Researcher: The target is a cupin type-1 domain-containing protein from the Patescibacteria group.

Target sequence: MNTKFSNQKIKPVFGDSRGNIFDILEIPVTHIGKITFKKGAVRGNHYHKKSTQYSYVIGGKLELTIMGLNNKKIKKIILSEGDLTTIPPKMIHIYRALANSSILDITTYARGKKGYEEDTIRVKNDHV

Starting binder: KTEEEEEKELSVRILSGLKPLIIDEAKEIIKDPKLTEEEKEEFFEEIIKDLKEFKKNFKDNPEAAKILEEALKEVEELFKEYLEEVNQ

Here is the predicted structure of the unmutated complex.
């Protein structure tokens, strides 16, 4: 896996008096979920063994804490509307909402038979 | 405190929260009717391998390494019980 952690503000590809058009991701994806946070909510504190996670902030403000399990480095990043994060495998990630917030949680499932990683992300967000 | 000491303490806090989640997911894998026995075994083998590697990576942080060792022992125990159950 050669994907690296990144965070970028997605900018419009076109705009006029009607509004803006944004291209968020141009890769094949198999799962998109929406996750909402009330202010102060904490979600995550898990990692993926093989999957890359893409997170797009629809609205609000979140603190993302990441820790690479191989390099032990910890980073804290403030996310806001329009930020797209790419989180590689073997990286713990924790979101803390600084305001009422929502994100798109996007993954590229290799296959459904390893549903633990993909299924857990979408339906079981009650953990730390 | 130094930056290194703060990072080590934060690592311990993060791993303390991660441990129960790993254990809970291992329990869910055992119960998942969509997974074959082979797939469940692969999950356990992979997570055990990962936990051993993570413990080695955290050797310079004994408290973090202890948390990872505890998670490893619990997962290994769950896997042993699972294998005994399916081999009867």
């Amino acid at each position: 896996m050669n994907t690296k952690f990144s965070n970028q503000k997605i900018k419009p590809v076109f705009g006029d008096s009607r509004g803006n058009i944004f291209d968020i991701l141009e890769i094949p994806v198999t799962h998109i979920g929406k996750i909402t946070f009330k202010k102060g909510a904490v979600r995550g504190n898990h990692y993926h063994k093989k999957s890359t996670q893409y997170s797009y902030v629809i609205g609000g403000k979140l603190e993302l804490t990441i820790m690479g399990l191989n390099n032990k480095k910890i980073k804290k990043i403030i996310l806001s509307e329009g930020d797209l994060t790419t989180i590689p495998p073997k990286m713990i990630h924790i979101y803390r909402a600084l305001a009422n917030s929502s994100i798109l949680d996007i993954t590229t499932y290799a296959r459904g038979k390893k549903g633990y990683e993909e299924d857990t992300i979408r339906v079981k967000n009650d953990h730390v | 405190k130094t930056e290194e000491e703060e990072e080590k303490e934060l690592s311990v806090r993060i791993l303390s929260g991660l441990k129960p989640l790993i254990i809970d997911e291992a329990k869910e894998i055992i119960k998942d009717p969509k997974l074959t026995e082979e797939e469940k075994e692969e999950f356990f083998e992979e997570i055990i391998k990962d936990l051993k590697e993570f413990k080695k990576n955290f050797k310079d942080n004994p408290e973090a390494a202890k948390i990872l060792e505890e998670a490893l022992k619990e997962v290994e125990e769950l896997f042993k019980e699972y294998l005994e159950e399916v081999n009867q």

Modeller: All structures and outcomes here come from computation, not measurement.

Researcher: Up, down or flat: how does Leu18Thr + Phe43Ile + Phe54Leu affect binding?

Modeller: Down, in the prediction. In the starting binder, Leu18 rests on target Asn45, Tyr47 and Ile92, Phe43 on Lys49, and Phe54 on Tyr47, Leu69 and Lys90. The variant has no reliable placement. All three side chains shrink, so lost hydrophobic packing is a plausible cause.

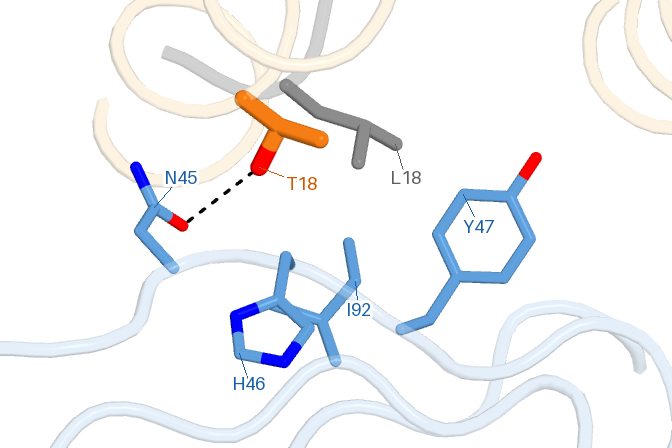
Leu18Thr beside target Asn45, Tyr47 and Ile92, with the old side chain gray, the new one orange and target residues blue. Throughout, dashed lines are the polar contacts of just the one model drawn; the text follows the consensus of the predictions, so the two can differ.

Researcher: Does Glu25Asp + Glu42Leu give the target a stronger partner than the incumbent?

Modeller: No, a predicted equivalent. Binder position 42 trades a salt bridge with target Lys114 for packing on Tyr116, while position 25 only grazes the target either way. The salt bridge looks replaceable, and the starting design stays.

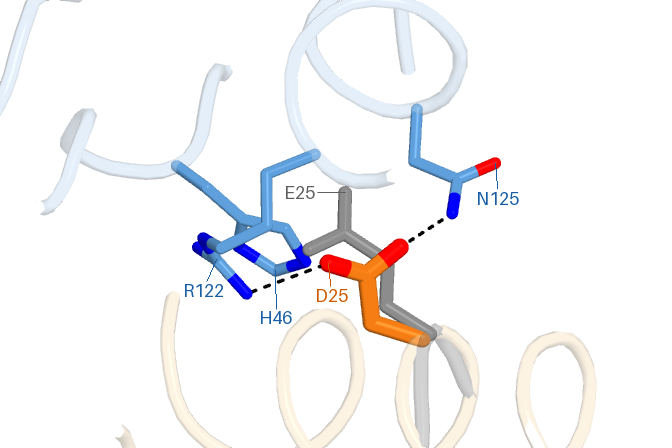
Glu25Asp near target His46, Arg122 and Asn125, with the old binder laid onto the new pose.

Researcher: Leu18Glu + Glu25Arg + Phe58Tyr: good idea or bad idea for binding?

Modeller: Bad idea; predicted binding drops sharply, leaving no trustworthy pose. Binder Glu18 puts a charge where leucine met target Tyr47 and Ile92, and Tyr58 adds a hydroxyl to a ring that lay against Met67 and Lys72. Burying either polar group could be costly, though Arg25 may contribute too.

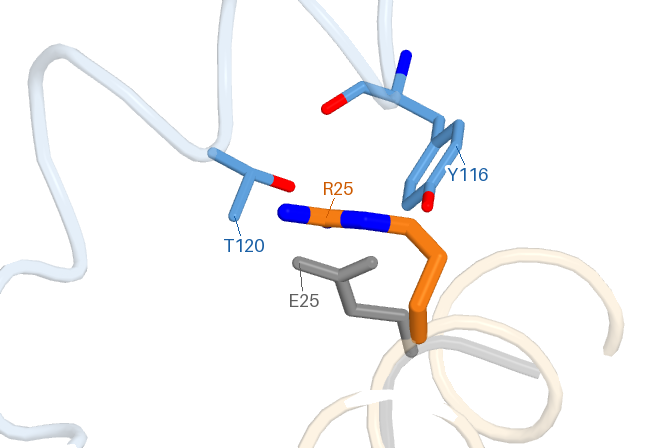
Glu25Arg near target Tyr116 and Thr120, with the variant laid onto the earlier pose.

Researcher: Characterise the effect of Glu46Ala + Phe54Arg + Phe58Leu.

Modeller: Strongly unfavourable: modelled binding suffers, and the placement is uncertain. Alanine cannot keep binder Glu46's salt bridge to target Lys50, and the rings covering Tyr47, Leu69 and Met67 are gone. Arg54 would also bring positive charge near target Lys90, which probably adds to the harm.

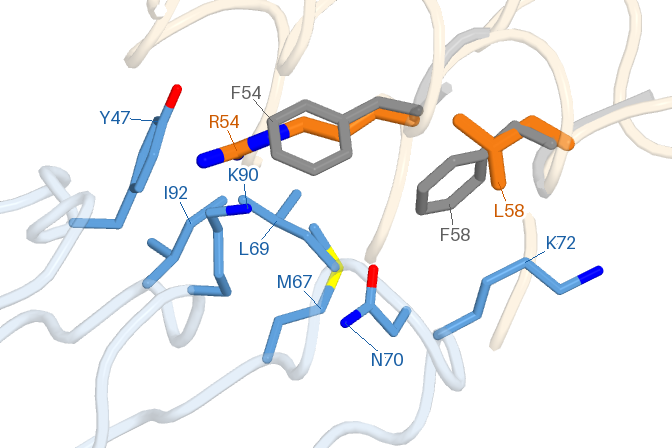
Phe54Arg and Phe58Leu near target Tyr47, Met67, Leu69 and Lys90, with the variant laid onto the earlier pose.

Researcher: What does Ile14Gln + Ile30Val + Glu39Asn do to the strength of the complex?

Modeller: It is predicted to weaken it greatly. Binder Ile14 sits among target Met67, Ile74, Ile92 and Ile94, Glu39 touches Lys113, and Ile30 has no lasting contact. Glutamine may suit that greasy patch poorly in this arrangement, but without a dependable pose the cause stays open.

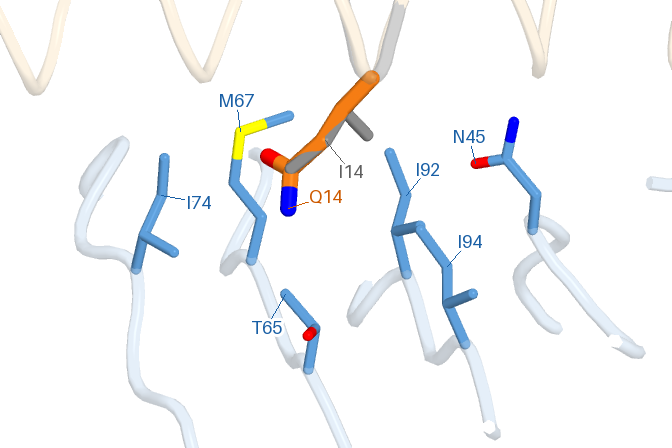
Ile14Gln near target Met67, Ile74, Ile92 and Ile94, with the variant laid onto the earlier pose.

Researcher: Does Glu39Gln + Phe43Tyr bind more tightly than the incumbent?

Modeller: Yes, it is expected to, and it becomes the incumbent. On the binder's second helix, position 39 leaves target Lys113, and its new amide hydrogen-bonds to the backbone of Gly115. Tyr43 keeps the packing on target Lys49, which gains contact with binder Ile47 and a salt bridge to Glu25. These additions may explain the gain, though neither change is isolated.

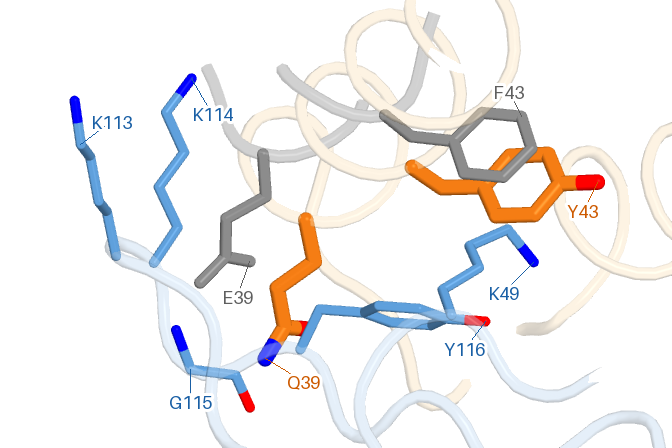
Glu39Gln and Phe43Tyr beside target Lys49, Lys113 and Gly115.

Researcher: Up, down or flat for Ser11Tyr + Glu25Gln?

Modeller: Far down, as computed, with no convincing pose. Binder Ser11 just brushes target Met67 and Ile74, so tyrosine may be too bulky there. Gln25 also gives up the charge that paired with target Lys49.

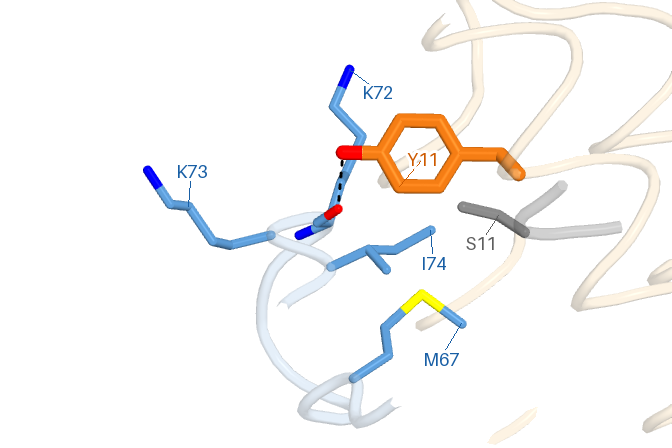
Ser11Tyr beside target Met67, Lys72 and Ile74.

Researcher: Would Arg13Tyr + Leu21Gly + Asp32Arg make a stronger partner?

Modeller: Yes, a much stronger one in the model, and the new incumbent. Binder Arg13 had no steady contact, whereas Tyr13 lies against target Asn125 and Val128 and makes a backbone hydrogen bond with Asn125. Gly21 gives up leucine's packing on target Asn45, and Arg32 only skims Glu118.

The pose shifts: binder Gly17 bonds backbone to backbone with target Lys124 and Leu18 reaches Leu69, although Glu25 loses its salt bridge. Removing the side chain at 21 may let the first helix settle against the target's C-terminal stretch, but the changes share the credit.

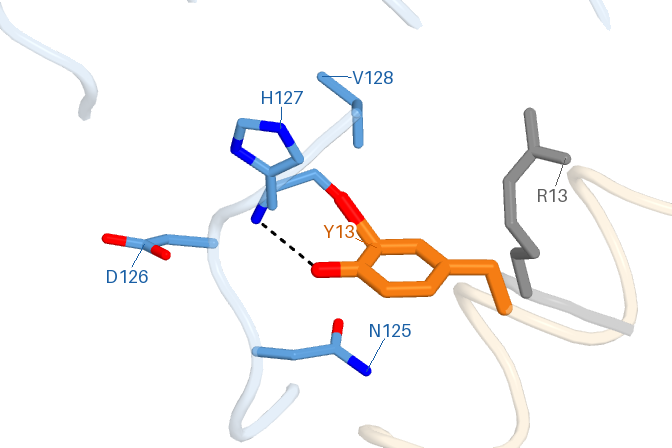
Arg13Tyr beside target Asn125, Asp126, His127 and Val128.

Researcher: Is Leu15Glu + Gln39Phe a good idea?

Modeller: A bad one; predicted affinity falls steeply. Binder Leu15 packed on target Met67, while glutamate finds no stable partner. Phe39 swaps glutamine's contact with target Tyr116 for Lys114, Gly115 and Glu118, and binder Tyr13 loses its backbone bond to Asn125. The new ring apparently cannot offset the disturbed first helix.

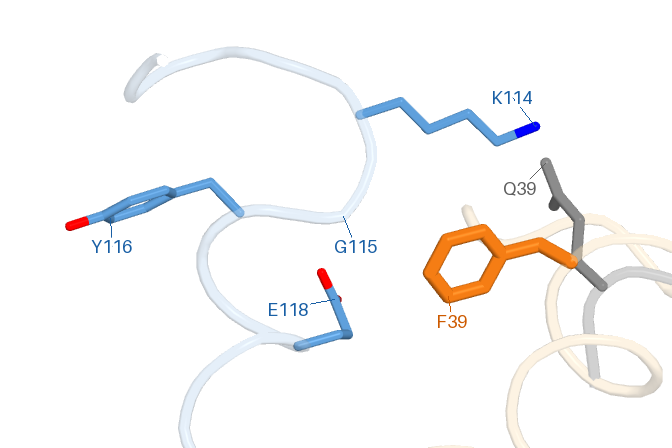
Gln39Phe beside target Lys114, Gly115, Tyr116 and Glu118.

Researcher: How would you characterise Leu18Ile + Glu25His + Phe54Leu?

Modeller: Unfavourable: computed binding suffers. Binder Ile18 keeps target Ile92 and Val123 but loses Tyr47 and Leu69, while Leu54 keeps Leu69 but loses Tyr47 and Lys90. His25 adds hydrogen bonds to target Lys49 and the backbone of Glu118 and Thr120. I infer that these polar gains do not repay uncovering Tyr47.

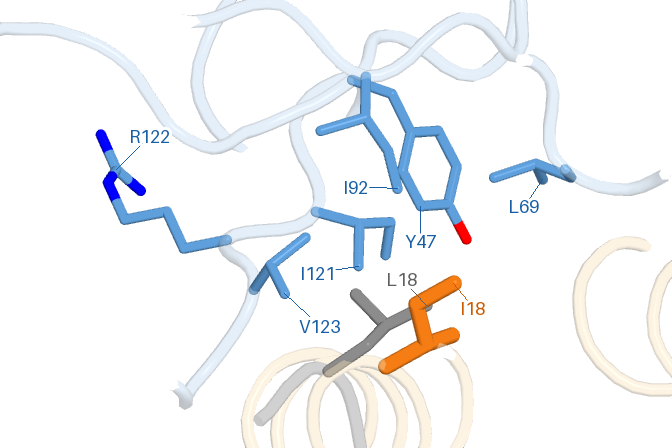
Leu18Ile beside target Tyr47, Leu69, Ile92 and Val123.

Researcher: What does Leu35Met + Tyr43Phe + Asp60Gly do to the complex?

Modeller: Nothing notable is predicted. In the binder's loops, Met35 loosens the contact with target Tyr116 and Gly60 gives up a salt bridge to Lys72. Either ring at 43 only grazes target Lys49. These contacts seem dispensable, though a new hydrogen bond from binder Ser16 to target Asn125 may compensate.

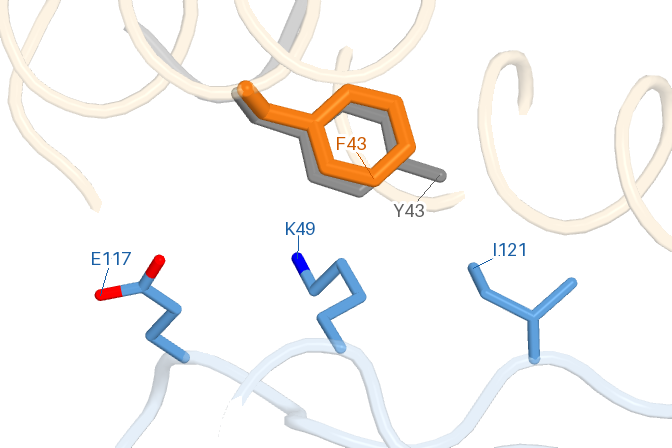
Tyr43Phe near target Lys49, Glu117 and Ile121.

Researcher: Does Leu35Phe + Tyr43Ala bind more tightly?

Modeller: No, modelled binding is essentially unchanged. Binder position 35 moves from target Tyr116 to Glu118, Ala43 has no regular contact, and Glu25 regains its salt bridge with Lys49. The ring at 43 appears to carry little in this pose. The incumbent stays.

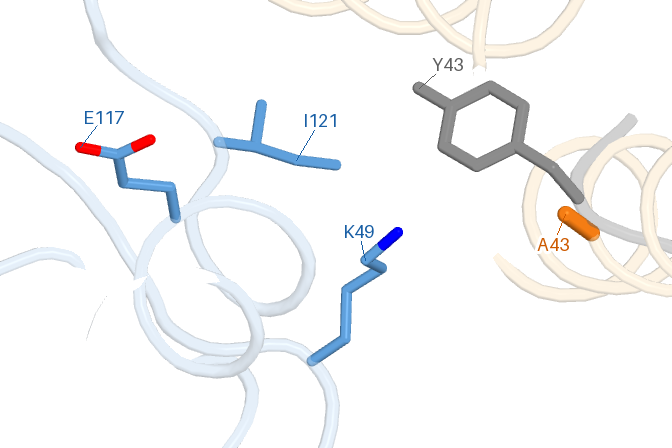
Tyr43Ala near target Lys49, Glu117 and Ile121.

Researcher: Up, down or flat for Ile14Thr + Leu18Phe + Tyr43Arg?

Modeller: Down by a lot, in the prediction. Binder Thr14 keeps target Met67 but loses Ile92, Phe18 loses Tyr47 and Leu69, and Arg43 comes to rest on Glu118. The pose shifts, taking binder Tyr13 off target Asn125. Position 18 may need leucine's shape more than sheer hydrophobic bulk.

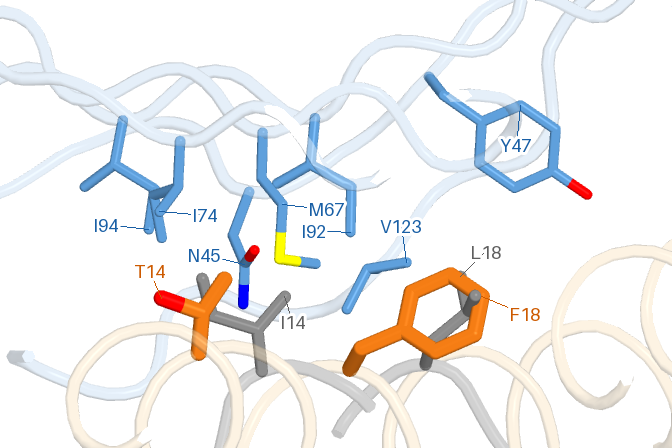
Leu18Phe and Ile14Thr near target Tyr47, Met67, Ile92 and Val123.

Researcher: Does Leu10Phe + Ile14Gln + Phe54Trp give the target a stronger partner?

Modeller: Yes, it is predicted to, and it takes over as incumbent. Binder Phe10 keeps target Ile74 and exchanges Val128 for Thr65 and Met67. Gln14 leaves Ile92 but still touches Met67, and hydrogen-bonds to target Asn45 and Asn125. Trp54 retains target Tyr47, Leu69 and Lys90 while adding a hydrogen bond to Asn70.

Ile14Gln also appeared in a much poorer variant, with different companions and before the pose shifted. Perhaps its amide pays off only once both asparagines are in reach, but its own contribution is not isolated.

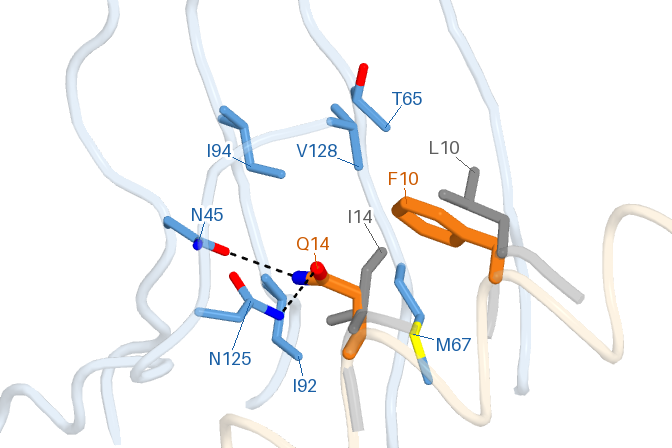
Ile14Gln and Leu10Phe beside target Asn45, Thr65, Met67 and Asn125.

Researcher: Leu18Ile + Trp54Glu: good idea or bad?

Modeller: Bad; expected binding plunges, and no pose is credible. Binder Leu18 and Trp54 both cover target Tyr47 and Leu69. Isoleucine branches closer to the backbone than leucine, and glutamate replaces a broad ring with a charge, so that patch probably loses cover from both helices.

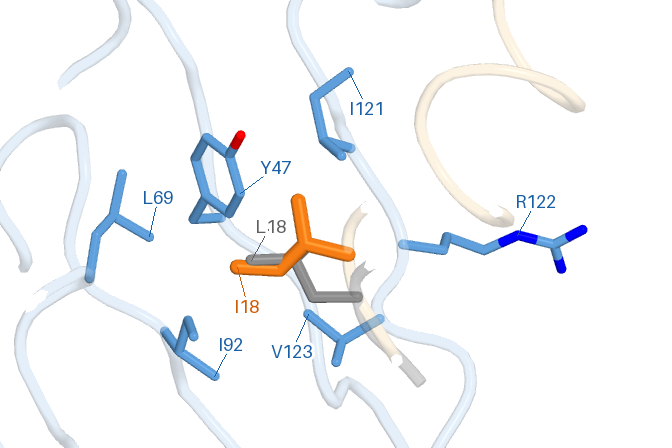
Leu18Ile beside target Tyr47, Leu69 and Val123.

Researcher: Characterise the effect of Glu25Gln + Glu46Asp.

Modeller: Neutral: predicted binding is about the same, so the incumbent remains. Binder Gln25 still packs on target Ile121 and adds hydrogen bonds to the backbone of Glu117 and Thr120. The shorter Asp46 preserves the salt bridge to target Lys50. This tolerance makes Ser11Tyr the likelier culprit in the earlier pairing with Glu25Gln, although Glu25 had a salt bridge to lose then.

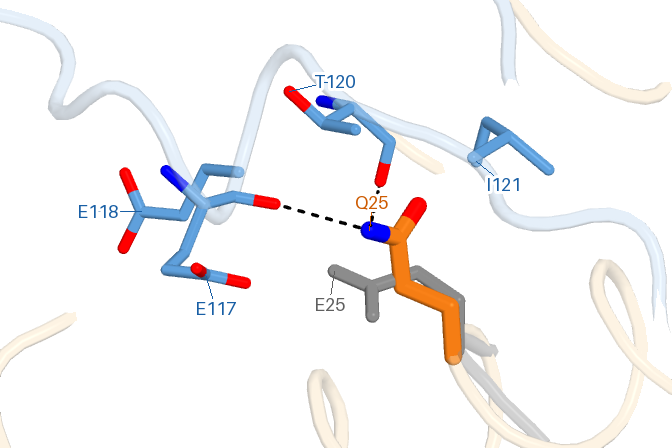
Glu25Gln beside target Glu117, Thr120 and Ile121.

Researcher: What does Ile22Ala + Glu53Tyr + Asp60Tyr do to the strength of the complex?

Modeller: It weakens it severely in the model, with no dependable placement. Binder Ile22 only brushed target Tyr47 and Ile121, and Glu53 only brushed Asn70. Asp60 paired with target Lys72, but that bridge was removed earlier without evident cost. The old contacts do not explain so large a fall.

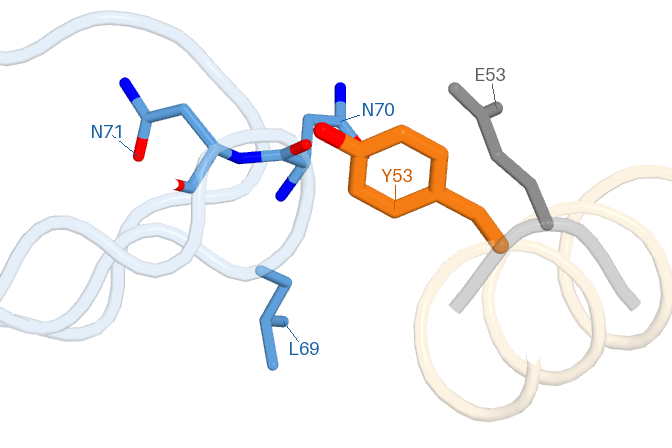
Glu53Tyr near target Leu69, Asn70 and Asn71, with the variant laid onto the earlier pose.

Researcher: Which design is best overall?

Modeller: The one carrying Leu10Phe + Arg13Tyr + Ile14Gln + Leu21Gly + Asp32Arg + Glu39Gln + Phe43Tyr + Phe54Trp. It is predicted to bind far better than the start, with a confidently modelled interface.

Final binder: KTEEEEEKEFSVYQLSGLKPGIIDEAKEIIKRPKLTEEQKEEYFEEIIKDLKEWKKNFKDNPEAAKILEEALKEVEELFKEYLEEVNQ

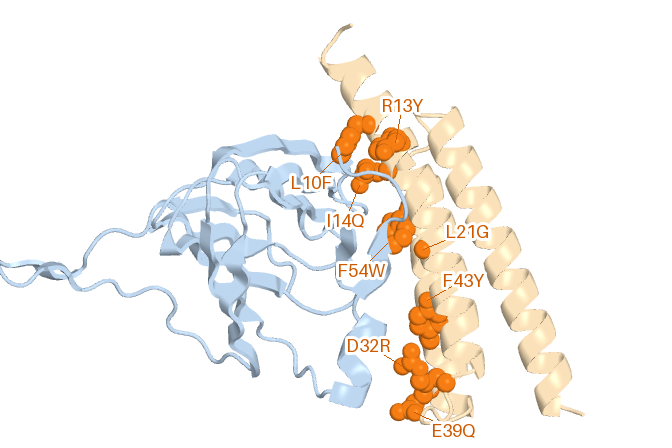
The final complex, with the target pale blue, the binder pale orange and side chains that differ from the start as orange spheres.

Researcher: What does this target want from a binder?

Modeller: The predictions favour hydrophobic cover over target Tyr47, Met67, Leu69 and Ile74. The binder supplies it with leucines at 15 and 18 and aromatic rings at 10, 54 and 58. Every variant that replaces Leu18, or makes 54 non-aromatic, fares worse, though always alongside other changes.

They also favour a close approach to target Lys124 and Asn125, seen with binder Tyr13, Gly17 and Gly21, and a Gln14 that bridges Asn45 and Asn125 in that pose. Around the edge, binder Asp24, Glu46, Asp50 and Asp60 pair with target lysines, although the bridge from Asp60 looks optional. Positions 25, 35 and 43 accept some variety.

The predictions argue against charges at binder positions 15, 18 and 54, bulk at 11, and giving up central packing for extra hydrogen bonds at the rim.